# Substitutions in a minibinder against a bacterial YdhG-like protein

The target was a bacterial YdhG-like domain-containing protein.

Target sequence: MSEQKTRPNTGDVAQFIAQIEDAAKRADSLALITMMETITGAPPVLWGTMIGFDRYHYRYASGHDGDAFLVGFAQRKTEFSIYLMGTYSPEETEQRDALLAKLGKHRMGKGCLYVKRLSDIDMSVLEQLARNSVATLRATYPET

Starting binder sequence: EPLTLAEKRDRVLERLKREFRKYKKSEDADMDVAEFAEHFIDNNDLSEFSPMHLFAIMMRQWELLQ

Predicted complex (target, then binder):
């Protein structure tokens, strides 16, 4: 049985956010924290350079396993990476795409959503995407 | 003999690790391993893995530095 080496660390989030020099990026990061903490009921936790909320346990078909956060984001050099993995299933793709059409300026990656500034998007639409993603993951991994 | 899904994942992780090490040697390297993994996933044919498996691969980013 292998142990996942990346471990969440709650003590570093405030310091991590304080080190963001751009005031607009710092404010956007705080807004994402408020939204995701409200959605999950869980505090922000650093996973490397990603800020994640809550957790679930996954297992590869081989029996290898690990932990992941339910929802999260990372402030990158020119944009935010926003992690909405519960919306990637085939059953959720049409609903996700309908919401993305209302979201505003973004890029959809294979592993995350990319947004430059929260002022470019409708935060209520992002909140709905995040709520849908969290609900799907909780239904898939109920033993958390 | 066809590879198991676990062997395929291990090969992807090893390829990601190798490519990140090459990237870090570049004068212009400014992404950390997590950001690099996001772009690696975007830019490679990993369609044999479900989105949940791709996310699990990304969450193992720390192992890429081992």
């Amino acid at each position: 049985m292998s142990e996942q080496k990346t471990r969440p660390n709650t003590g570093d989030v405030a310091q991590f956010i304080a080190q963001i020099e751009d005031a607009a990026k710092r404010a956007d990061s705080l807004a994402l924290i408020t939204m995701m903490e409200t959605i999950t009921g869980a505090p922000p936790v650093l996973w490397g350079t990603m800020i994640g909320f809550d957790r679930y346990h996954y297992r590869y078909a081989s029996g290898h396993d690990g932990d992941a956060f339910l929802v999260g984001f990372a402030q990158r050099k020119t944009e935010f990476s926003i992690y909405l993995m519960g919306t990637y299933s085939p059953e959720e793709t049409e609903q996700r795409d309908a919401l993305l059409a209302k979201l505003g300026k973004h890029r959809m990656g294979k592993g995350c959503l990319y947004v430059k500034r929260l002022s470019d998007i409708d935060m209520s639409v992002l909140e709905q995407l995040a709520r849908n993603s969290v609900a799907t993951l909780r239904a898939t991994y109920p033993e958390t | 003999e066809p590879l198991t899904l676990a062997e395929k994942r291990d090969r992807v992780l090893e390829r990601l690790k190798r490519e990140f090490r090459k990237y870090k040697k570049s004068e212009d390297a400014d992404m950390d391993v997590a950001e690099f993994a996001e772009h690696f996933i975007d830019n490679n044919d990993l369609s044999e893995f479900s989105p949940m498996h791709l996310f699990a691969i990304m969450m193992r980013q720390w192992e890429l530095l081992q």

All structures and binding effects described here were computed, and none has been tested by experiment.

## Trial 1: Ile41→Thr/Phe55→Gln

The starting binder served as the template, the design to beat. Its Ile41, in helix 2, rested on target Lys110, while Phe55, in helix 3, lay against target Ala68, Phe69, Tyr83 and Met85. The predicted effect of the pair was negative.

Thr41 still reached Lys110. Gln55 hydrogen-bonded to target Tyr56 but kept only Met85 of the old partners, probably a poor exchange on such a hydrophobic patch.

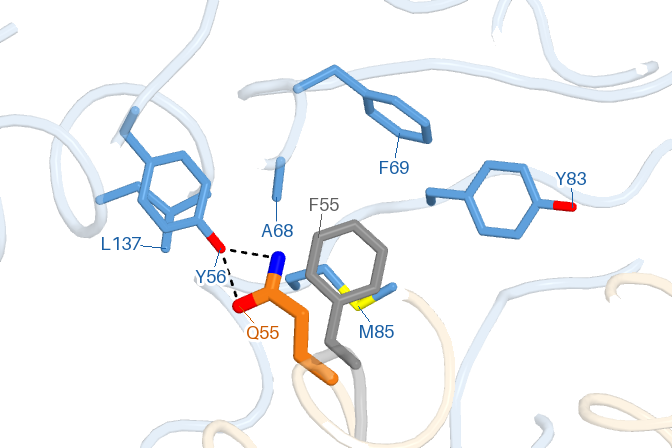
Phe55→Gln near target Tyr56, Ala68, Phe69, Tyr83 and Met85, with the old side chain gray, the new one orange and target residues blue. The close-ups each come from a single predicted structure, whose polar contacts are dashed; the text counts only contacts that most of the models share.

## Trial 2: Arg9→Lys/Ala34→Ser

Arg9, in helix 1, grazed target Tyr60, and Ala34, in helix 2, lightly touched target Thr49 and Arg76. Conservative as the substitutions were, their predicted effect was strongly negative.

The variant could not be placed reliably on the target. Such faint original contacts did not explain this, and neither substitution could be singled out.

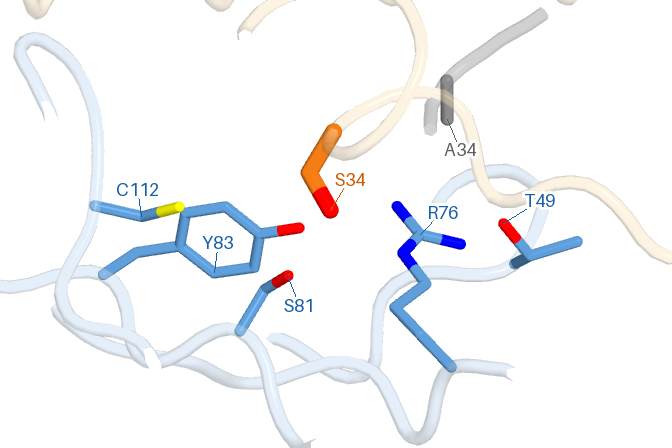
Ala34→Ser, with the variant overlaid on the template's pose, near target Thr49, Arg76 and Tyr83.

## Trial 3: Asp32→Gln/His39→Leu

Asp32, in a loop, hydrogen-bonded to target Thr49 and formed a salt bridge with target Arg76. His39, in helix 2, had no lasting partner on the target. This combination had a negative predicted effect.

Gln32 only brushed Thr49, and Leu39 made no stable contact. Losing the carboxylate and its polar bonds was the likeliest cause.

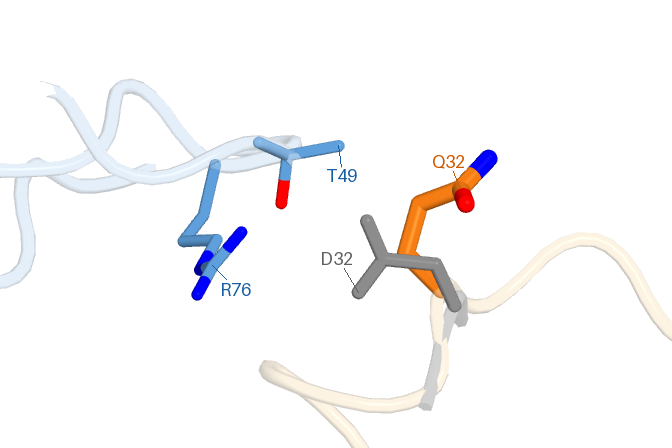
Asp32→Gln beside target Thr49 and Arg76.

## Trial 4: Glu35→Lys/Pro51→Ser

Glu35, in helix 2, lay against target Arg76, and Pro51, in helix 3, sat on target Tyr88. The predicted effect was large and negative.

No dependable model of the complex emerged. A lysine beside Arg76 would be expected to repel it, and serine offers a tyrosine ring less nonpolar surface than proline, so either could have contributed.

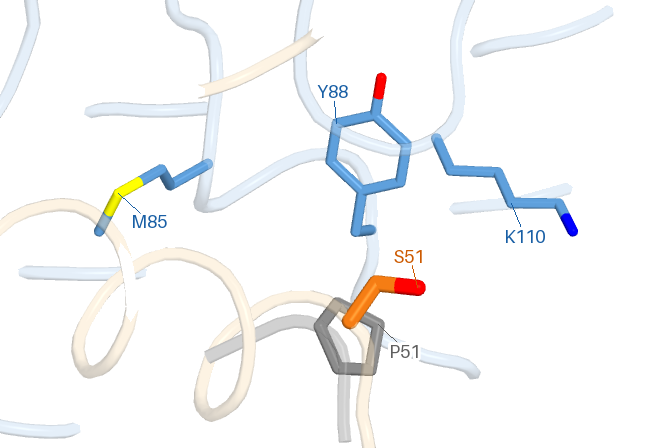
Pro51→Ser near target Met85, Tyr88 and Lys110.

## Trial 5: Ala56→His/Met58→Lys

Both positions lay in helix 3, with Ala56 against target Tyr58 and Tyr60, and Met58 against target Tyr83. The predicted effect was positive, and the variant became the template.

His56 touched target Tyr56, Tyr58 and Tyr60, hydrogen-bonding to the first and last, whereas Lys58 only skimmed target Met50 and Tyr83. An imidazole can both pack against tyrosine rings and bond to their hydroxyls, making His56 the more plausible contributor, though it was not tested alone.

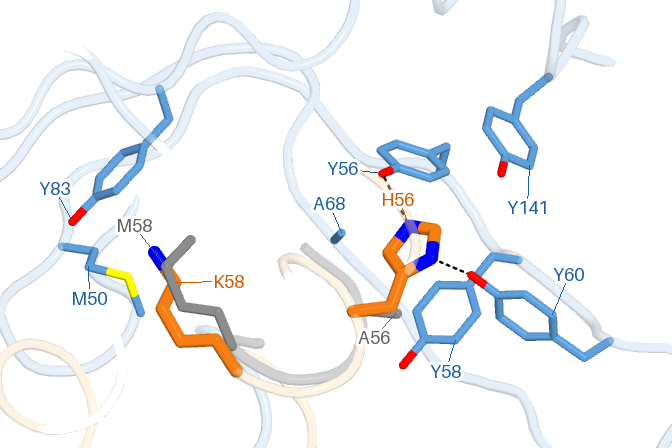
Ala56→His/Met58→Lys among target Met50, Tyr56, Tyr58, Tyr60 and Tyr83.

## Trial 6: Phe55→Trp/Gln66→Tyr

In this template Phe55 covered target Ala68, Phe69 and Met85, while the terminal Gln66 had no regular target contact. The predicted effect was about neutral, so the template stayed.

Trp55 kept those partners, reached target Tyr83 and hydrogen-bonded to target Tyr56; Tyr66 remained unengaged. The patch apparently accepted a larger aromatic ring without rewarding it.

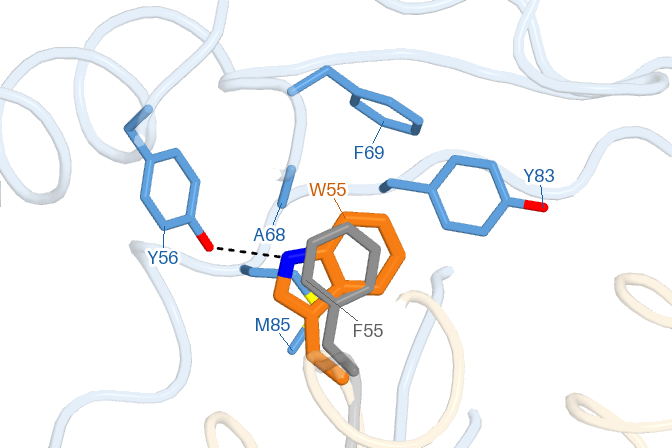
Phe55→Trp against target Tyr56, Ala68, Phe69, Tyr83 and Met85.

## Trial 7: Asp42→Leu/Gln66→Ala

Asp42, in helix 2, hydrogen-bonded to target Tyr114 and the backbone of target Lys110. Gln66 was free of the interface. Together the substitutions had a strongly negative predicted effect.

Leu42 made only glancing contact with target Gly109, Lys110 and Tyr114, while Ala66 met target Lys5. Leucine's side chain cannot accept hydrogen bonds, which probably accounted for most of the loss.

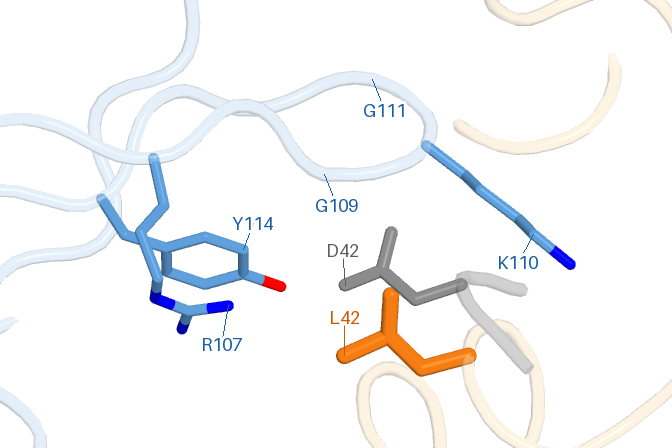
Asp42→Leu beside target Gly109, Lys110 and Tyr114.

## Trial 8: His56→Lys/Glu63→Met

His56 was bonded into the target's tyrosine cluster, and Glu63, late in helix 3, leaned on target Lys5. The predicted effect came out negative.

Lys56 still touched target Tyr58 and Tyr60 but traded the histidine's hydrogen bonds for one to target Tyr141. Met63 just reached target Thr6. A flexible amine seemed to suit the tyrosines less well than a ring, although the lost acid may also have mattered.

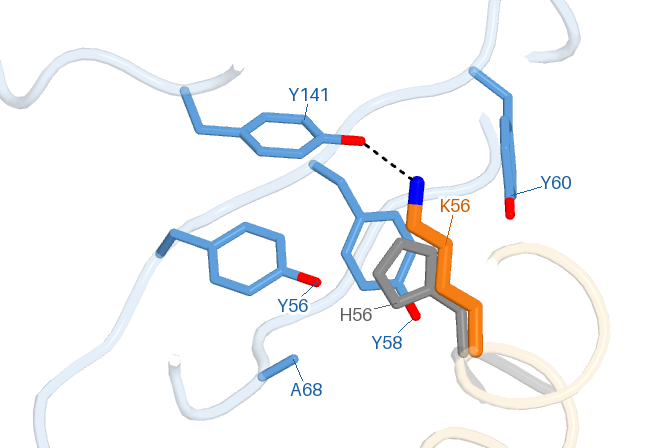
His56→Lys among target Tyr56, Tyr58, Tyr60 and Tyr141.

## Trial 9: Pro51→Asp

Pro51 rested on the ring of target Tyr88. Replacing it alone had a negative predicted effect.

Asp51 touched both Tyr88 and target Lys110, but binder Met52 lost target Leu137, and binder Asp42 lost one hydrogen bond to Lys110. Proline's compact, nonpolar ring probably suited the tyrosine better and may also have helped shape helix 3.

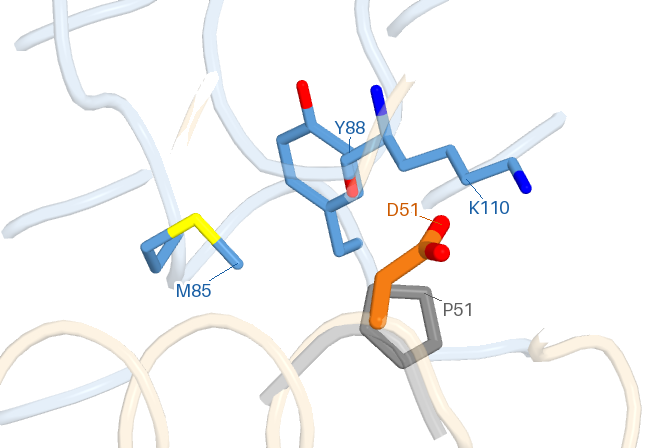
Pro51→Asp near target Met85, Tyr88 and Lys110.

## Trial 10: Val33→Pro

Val33, at the start of helix 2, made no persistent contact with the target. The predicted effect was positive, and this became the new template.

Pro33 did not engage the target either, so contacts offered no explanation. Proline is often favorable in a helix's first turn, and it may have steadied the segment bearing binder Asp32, Glu35 and Glu38.

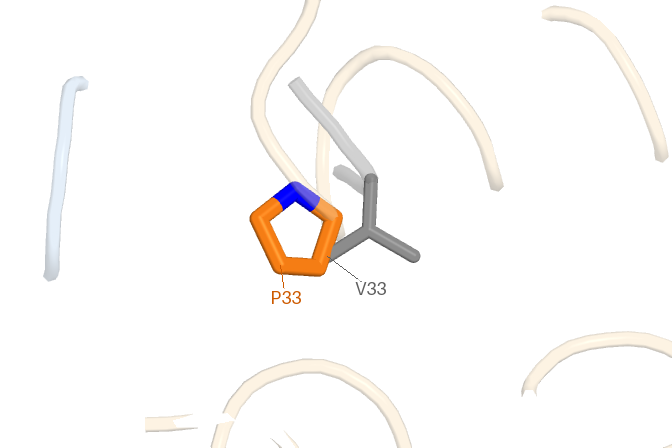
Val33→Pro, with no target residue close enough to be drawn.

## Trial 11: Asp42→Glu/His53→Arg

Asp42 held target Lys110 and Tyr114 through hydrogen bonds, and His53, in helix 3, lay on target Tyr60. With a positive predicted effect, the pair was carried into the template.

Glu42 kept the bonds to Tyr114 and the Lys110 backbone and added packing against target Gly109 and Lys110. Arg53 stayed on Tyr60, and the backbone of binder Ile41 gained a hydrogen bond to Lys110. The longer acid may have fitted the target loop better, and arginine pairs well with aromatic rings, but their contributions could not be separated.

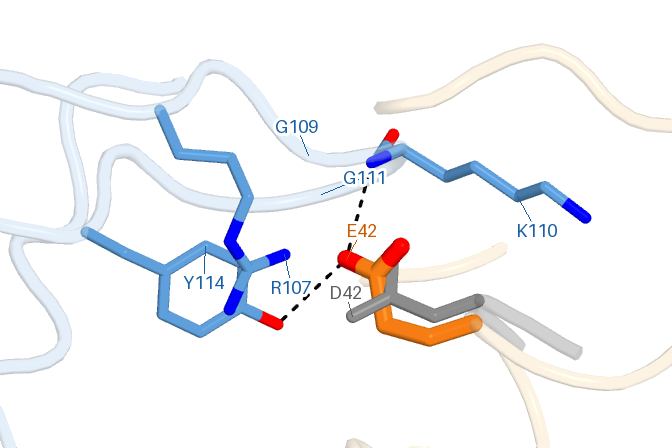
Asp42→Glu beside target Gly109, Lys110 and Tyr114.

## Trial 12: Glu35→Ala/Glu38→Pro

Both helix 2 glutamates formed salt bridges with target Arg76, and Glu38 also hydrogen-bonded to target Ser81 and Tyr83. The predicted effect was heavily negative.

The model no longer settled on a trustworthy binding position. Both charges facing Arg76 were gone, and a proline in mid-helix probably disrupted the backbone as well.

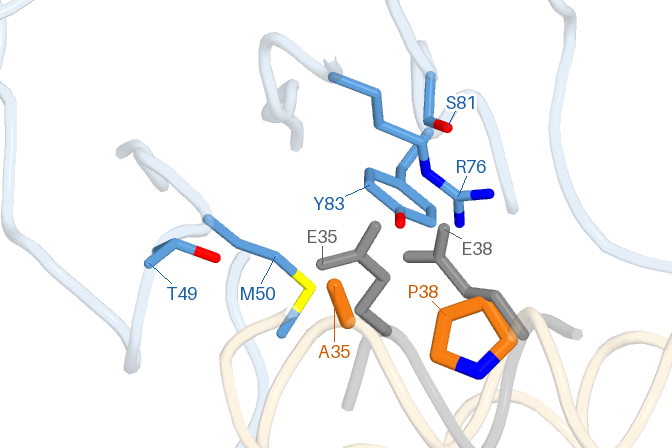
Glu38→Pro/Glu35→Ala near target Arg76, Ser81 and Tyr83.

## Trial 13: His56→Val/Glu63→Gln

His56 hydrogen-bonded to target Tyr56, Tyr58 and Tyr60. Glu63 engaged target Lys5 and Thr6 and formed a salt bridge with target Arg7. A large negative effect was predicted.

Val56 touched Tyr58 and Tyr60 without any hydrogen bonds, and Gln63 bonded instead to Tyr58 and the backbone of target Asp67. Valine lacks the imidazole's reach and polarity and is a poor helix former, which may explain much of the drop, though position 63 changed too.

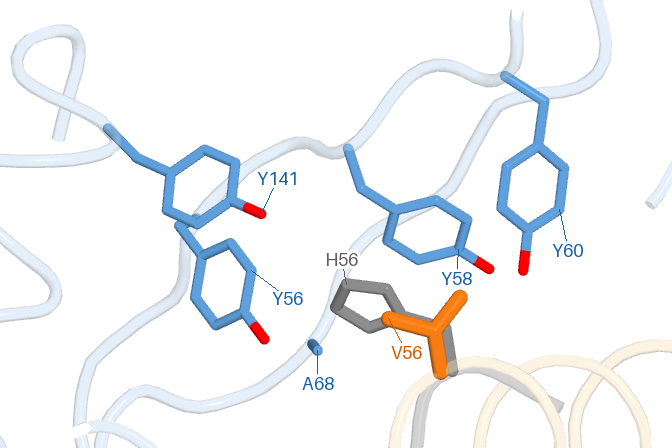
His56→Val facing target Tyr56, Tyr58 and Tyr60.

## Trial 14: Trp62→Val/Glu63→Ser

Trp62, in helix 3, spread across target Thr6, Arg7, Pro8, Trp47 and Gly48, while Glu63 held target Lys5 through Arg7. The predicted effect was essentially nil, and the template was retained.

Val62 touched only target Met50, and Ser63 left the interface. Contacts with the target's N-terminal loop thus appeared dispensable, which pointed toward position 56 as the main cause in trials 8 and 13.

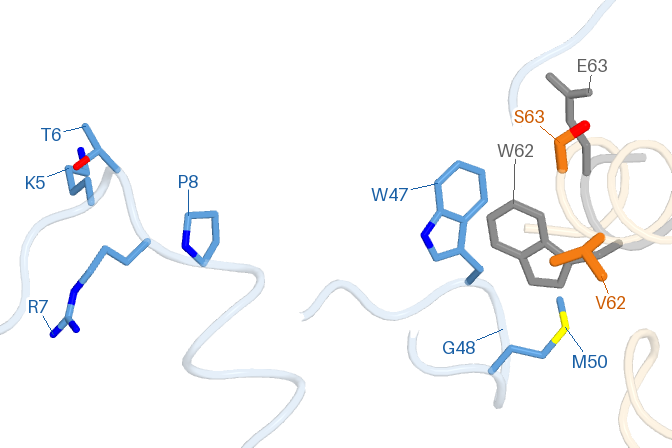
Trp62→Val/Glu63→Ser near target Lys5, Thr6, Arg7, Pro8, Trp47 and Met50.

## Trial 15: Arg53→Leu

Arg53 lay against target Tyr60. For this single substitution, the predicted effect was negative.

Leu53 touched the same ring, but some polar contacts elsewhere disappeared, including that of binder Asp32 with the backbone of target Thr49. Arginine's flat, charged end probably complemented the tyrosine better than an aliphatic side chain did.

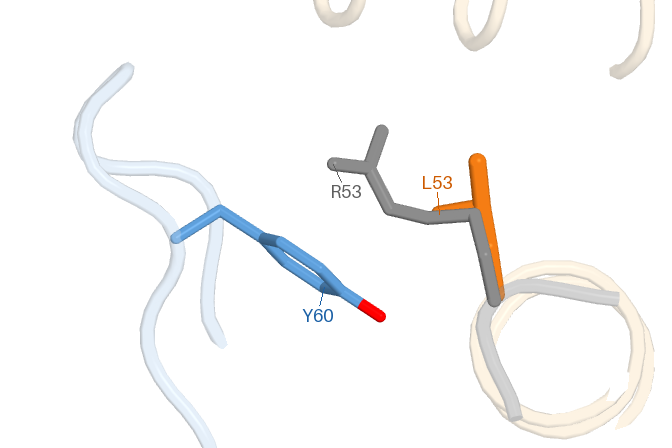
Arg53→Leu beside target Tyr60.

## Trial 16: Ala29→Gly/Trp62→Val

Ala29 sat in a loop with no consistent target contact, and Trp62 spanned the target's N-terminal loop and Trp47. The predicted effect was neither positive nor negative, leaving the template unchanged.

Gly29 stayed clear of the target, and Val62 merely grazed target Trp47, Gly48 and Met50. Again the tryptophan seemed to contribute less than its broad footprint suggested.

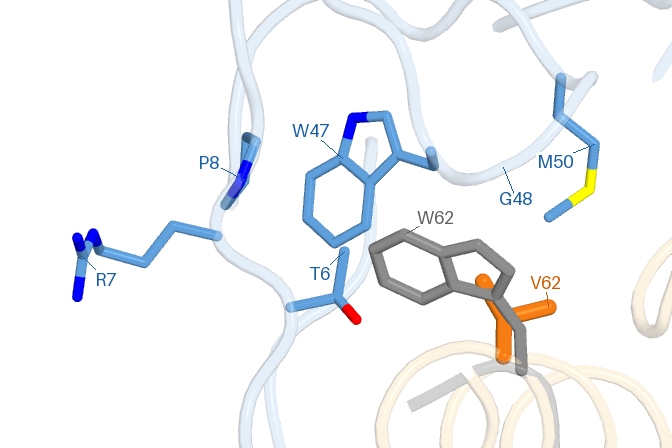
Trp62→Val near target Thr6, Pro8, Trp47, Gly48 and Met50.

## Trial 17: Arg9→Phe/Leu64→Met

Arg9 now packed against target His64 and hydrogen-bonded to it, while binder Leu64, in helix 3, brushed target Glu3. The two substitutions gave a negative predicted effect.

Phe9 kept the packing without the hydrogen bond, and Met64 had no stable partner. Alongside trial 2, this hinted at a preference for arginine at position 9, though it was never changed alone.

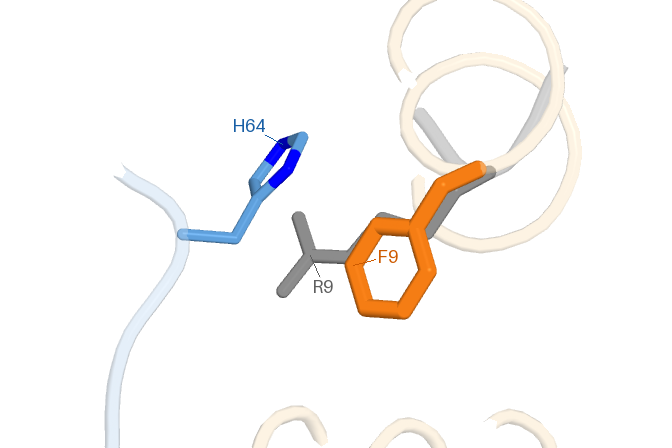
Arg9→Phe beside target His64.

## Trial 18: Lys58→Leu/Trp62→Val

Lys58 lightly touched target Met50 and Tyr83, and Trp62 covered target Thr6 through Pro8, Trp47 and Gly48. No appreciable effect was predicted, and neither substitution was kept.

Leu58 settled against Met50, while Val62 again made only marginal contacts. Both positions appeared permissive, although a gain at one could have masked a loss at the other.

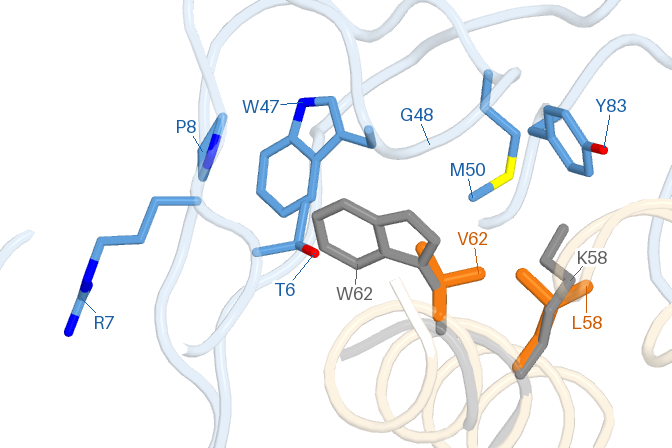
Trp62→Val/Lys58→Leu near target Pro8, Trp47, Met50 and Tyr83.

## What this target wants from a binder

The best design was the template from trial 11, carrying Val33→Pro/Asp42→Glu/His53→Arg/Ala56→His/Met58→Lys. Its interface was modeled with confidence, and the combined predicted effect relative to the start was strongly positive.

Final binder sequence: EPLTLAEKRDRVLERLKREFRKYKKSEDADMDPAEFAEHFIENNDLSEFSPMRLFHIKMRQWELLQ

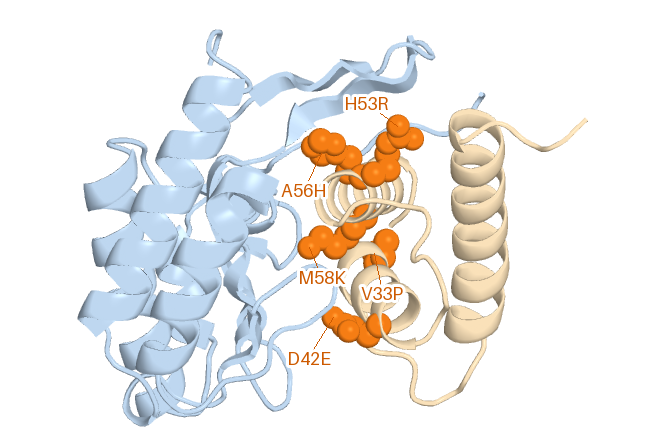
The final complex, with the target pale blue, the binder pale orange and the side chains that differ from the start as orange spheres.

In and just before helix 2, the predictions favored acids: Asp32 at target Thr49, Glu35 and Glu38 around target Arg76, and a carboxylate at 42 for target Tyr114 and the Lys110 backbone. Proline at 33 helped without touching the target.

Along helix 3, they favored Pro51 on target Tyr88, Arg53 on target Tyr60, an aromatic ring at 55 over target Ala68, Phe69 and Met85, and His56 among the tyrosines. Binder Met52 and Met59 added hydrophobic packing but were never varied. Arg9, facing target His64, seemed worth keeping, whereas positions 58, 62 and 63 appeared to allow some freedom.

The predictions argued against removing or reversing the acidic charges around helix 2, or putting proline in its middle. They also disfavored aspartate at 51, leucine at 53, glutamine at 55, and lysine or valine at 56, though only the first two were tried alone.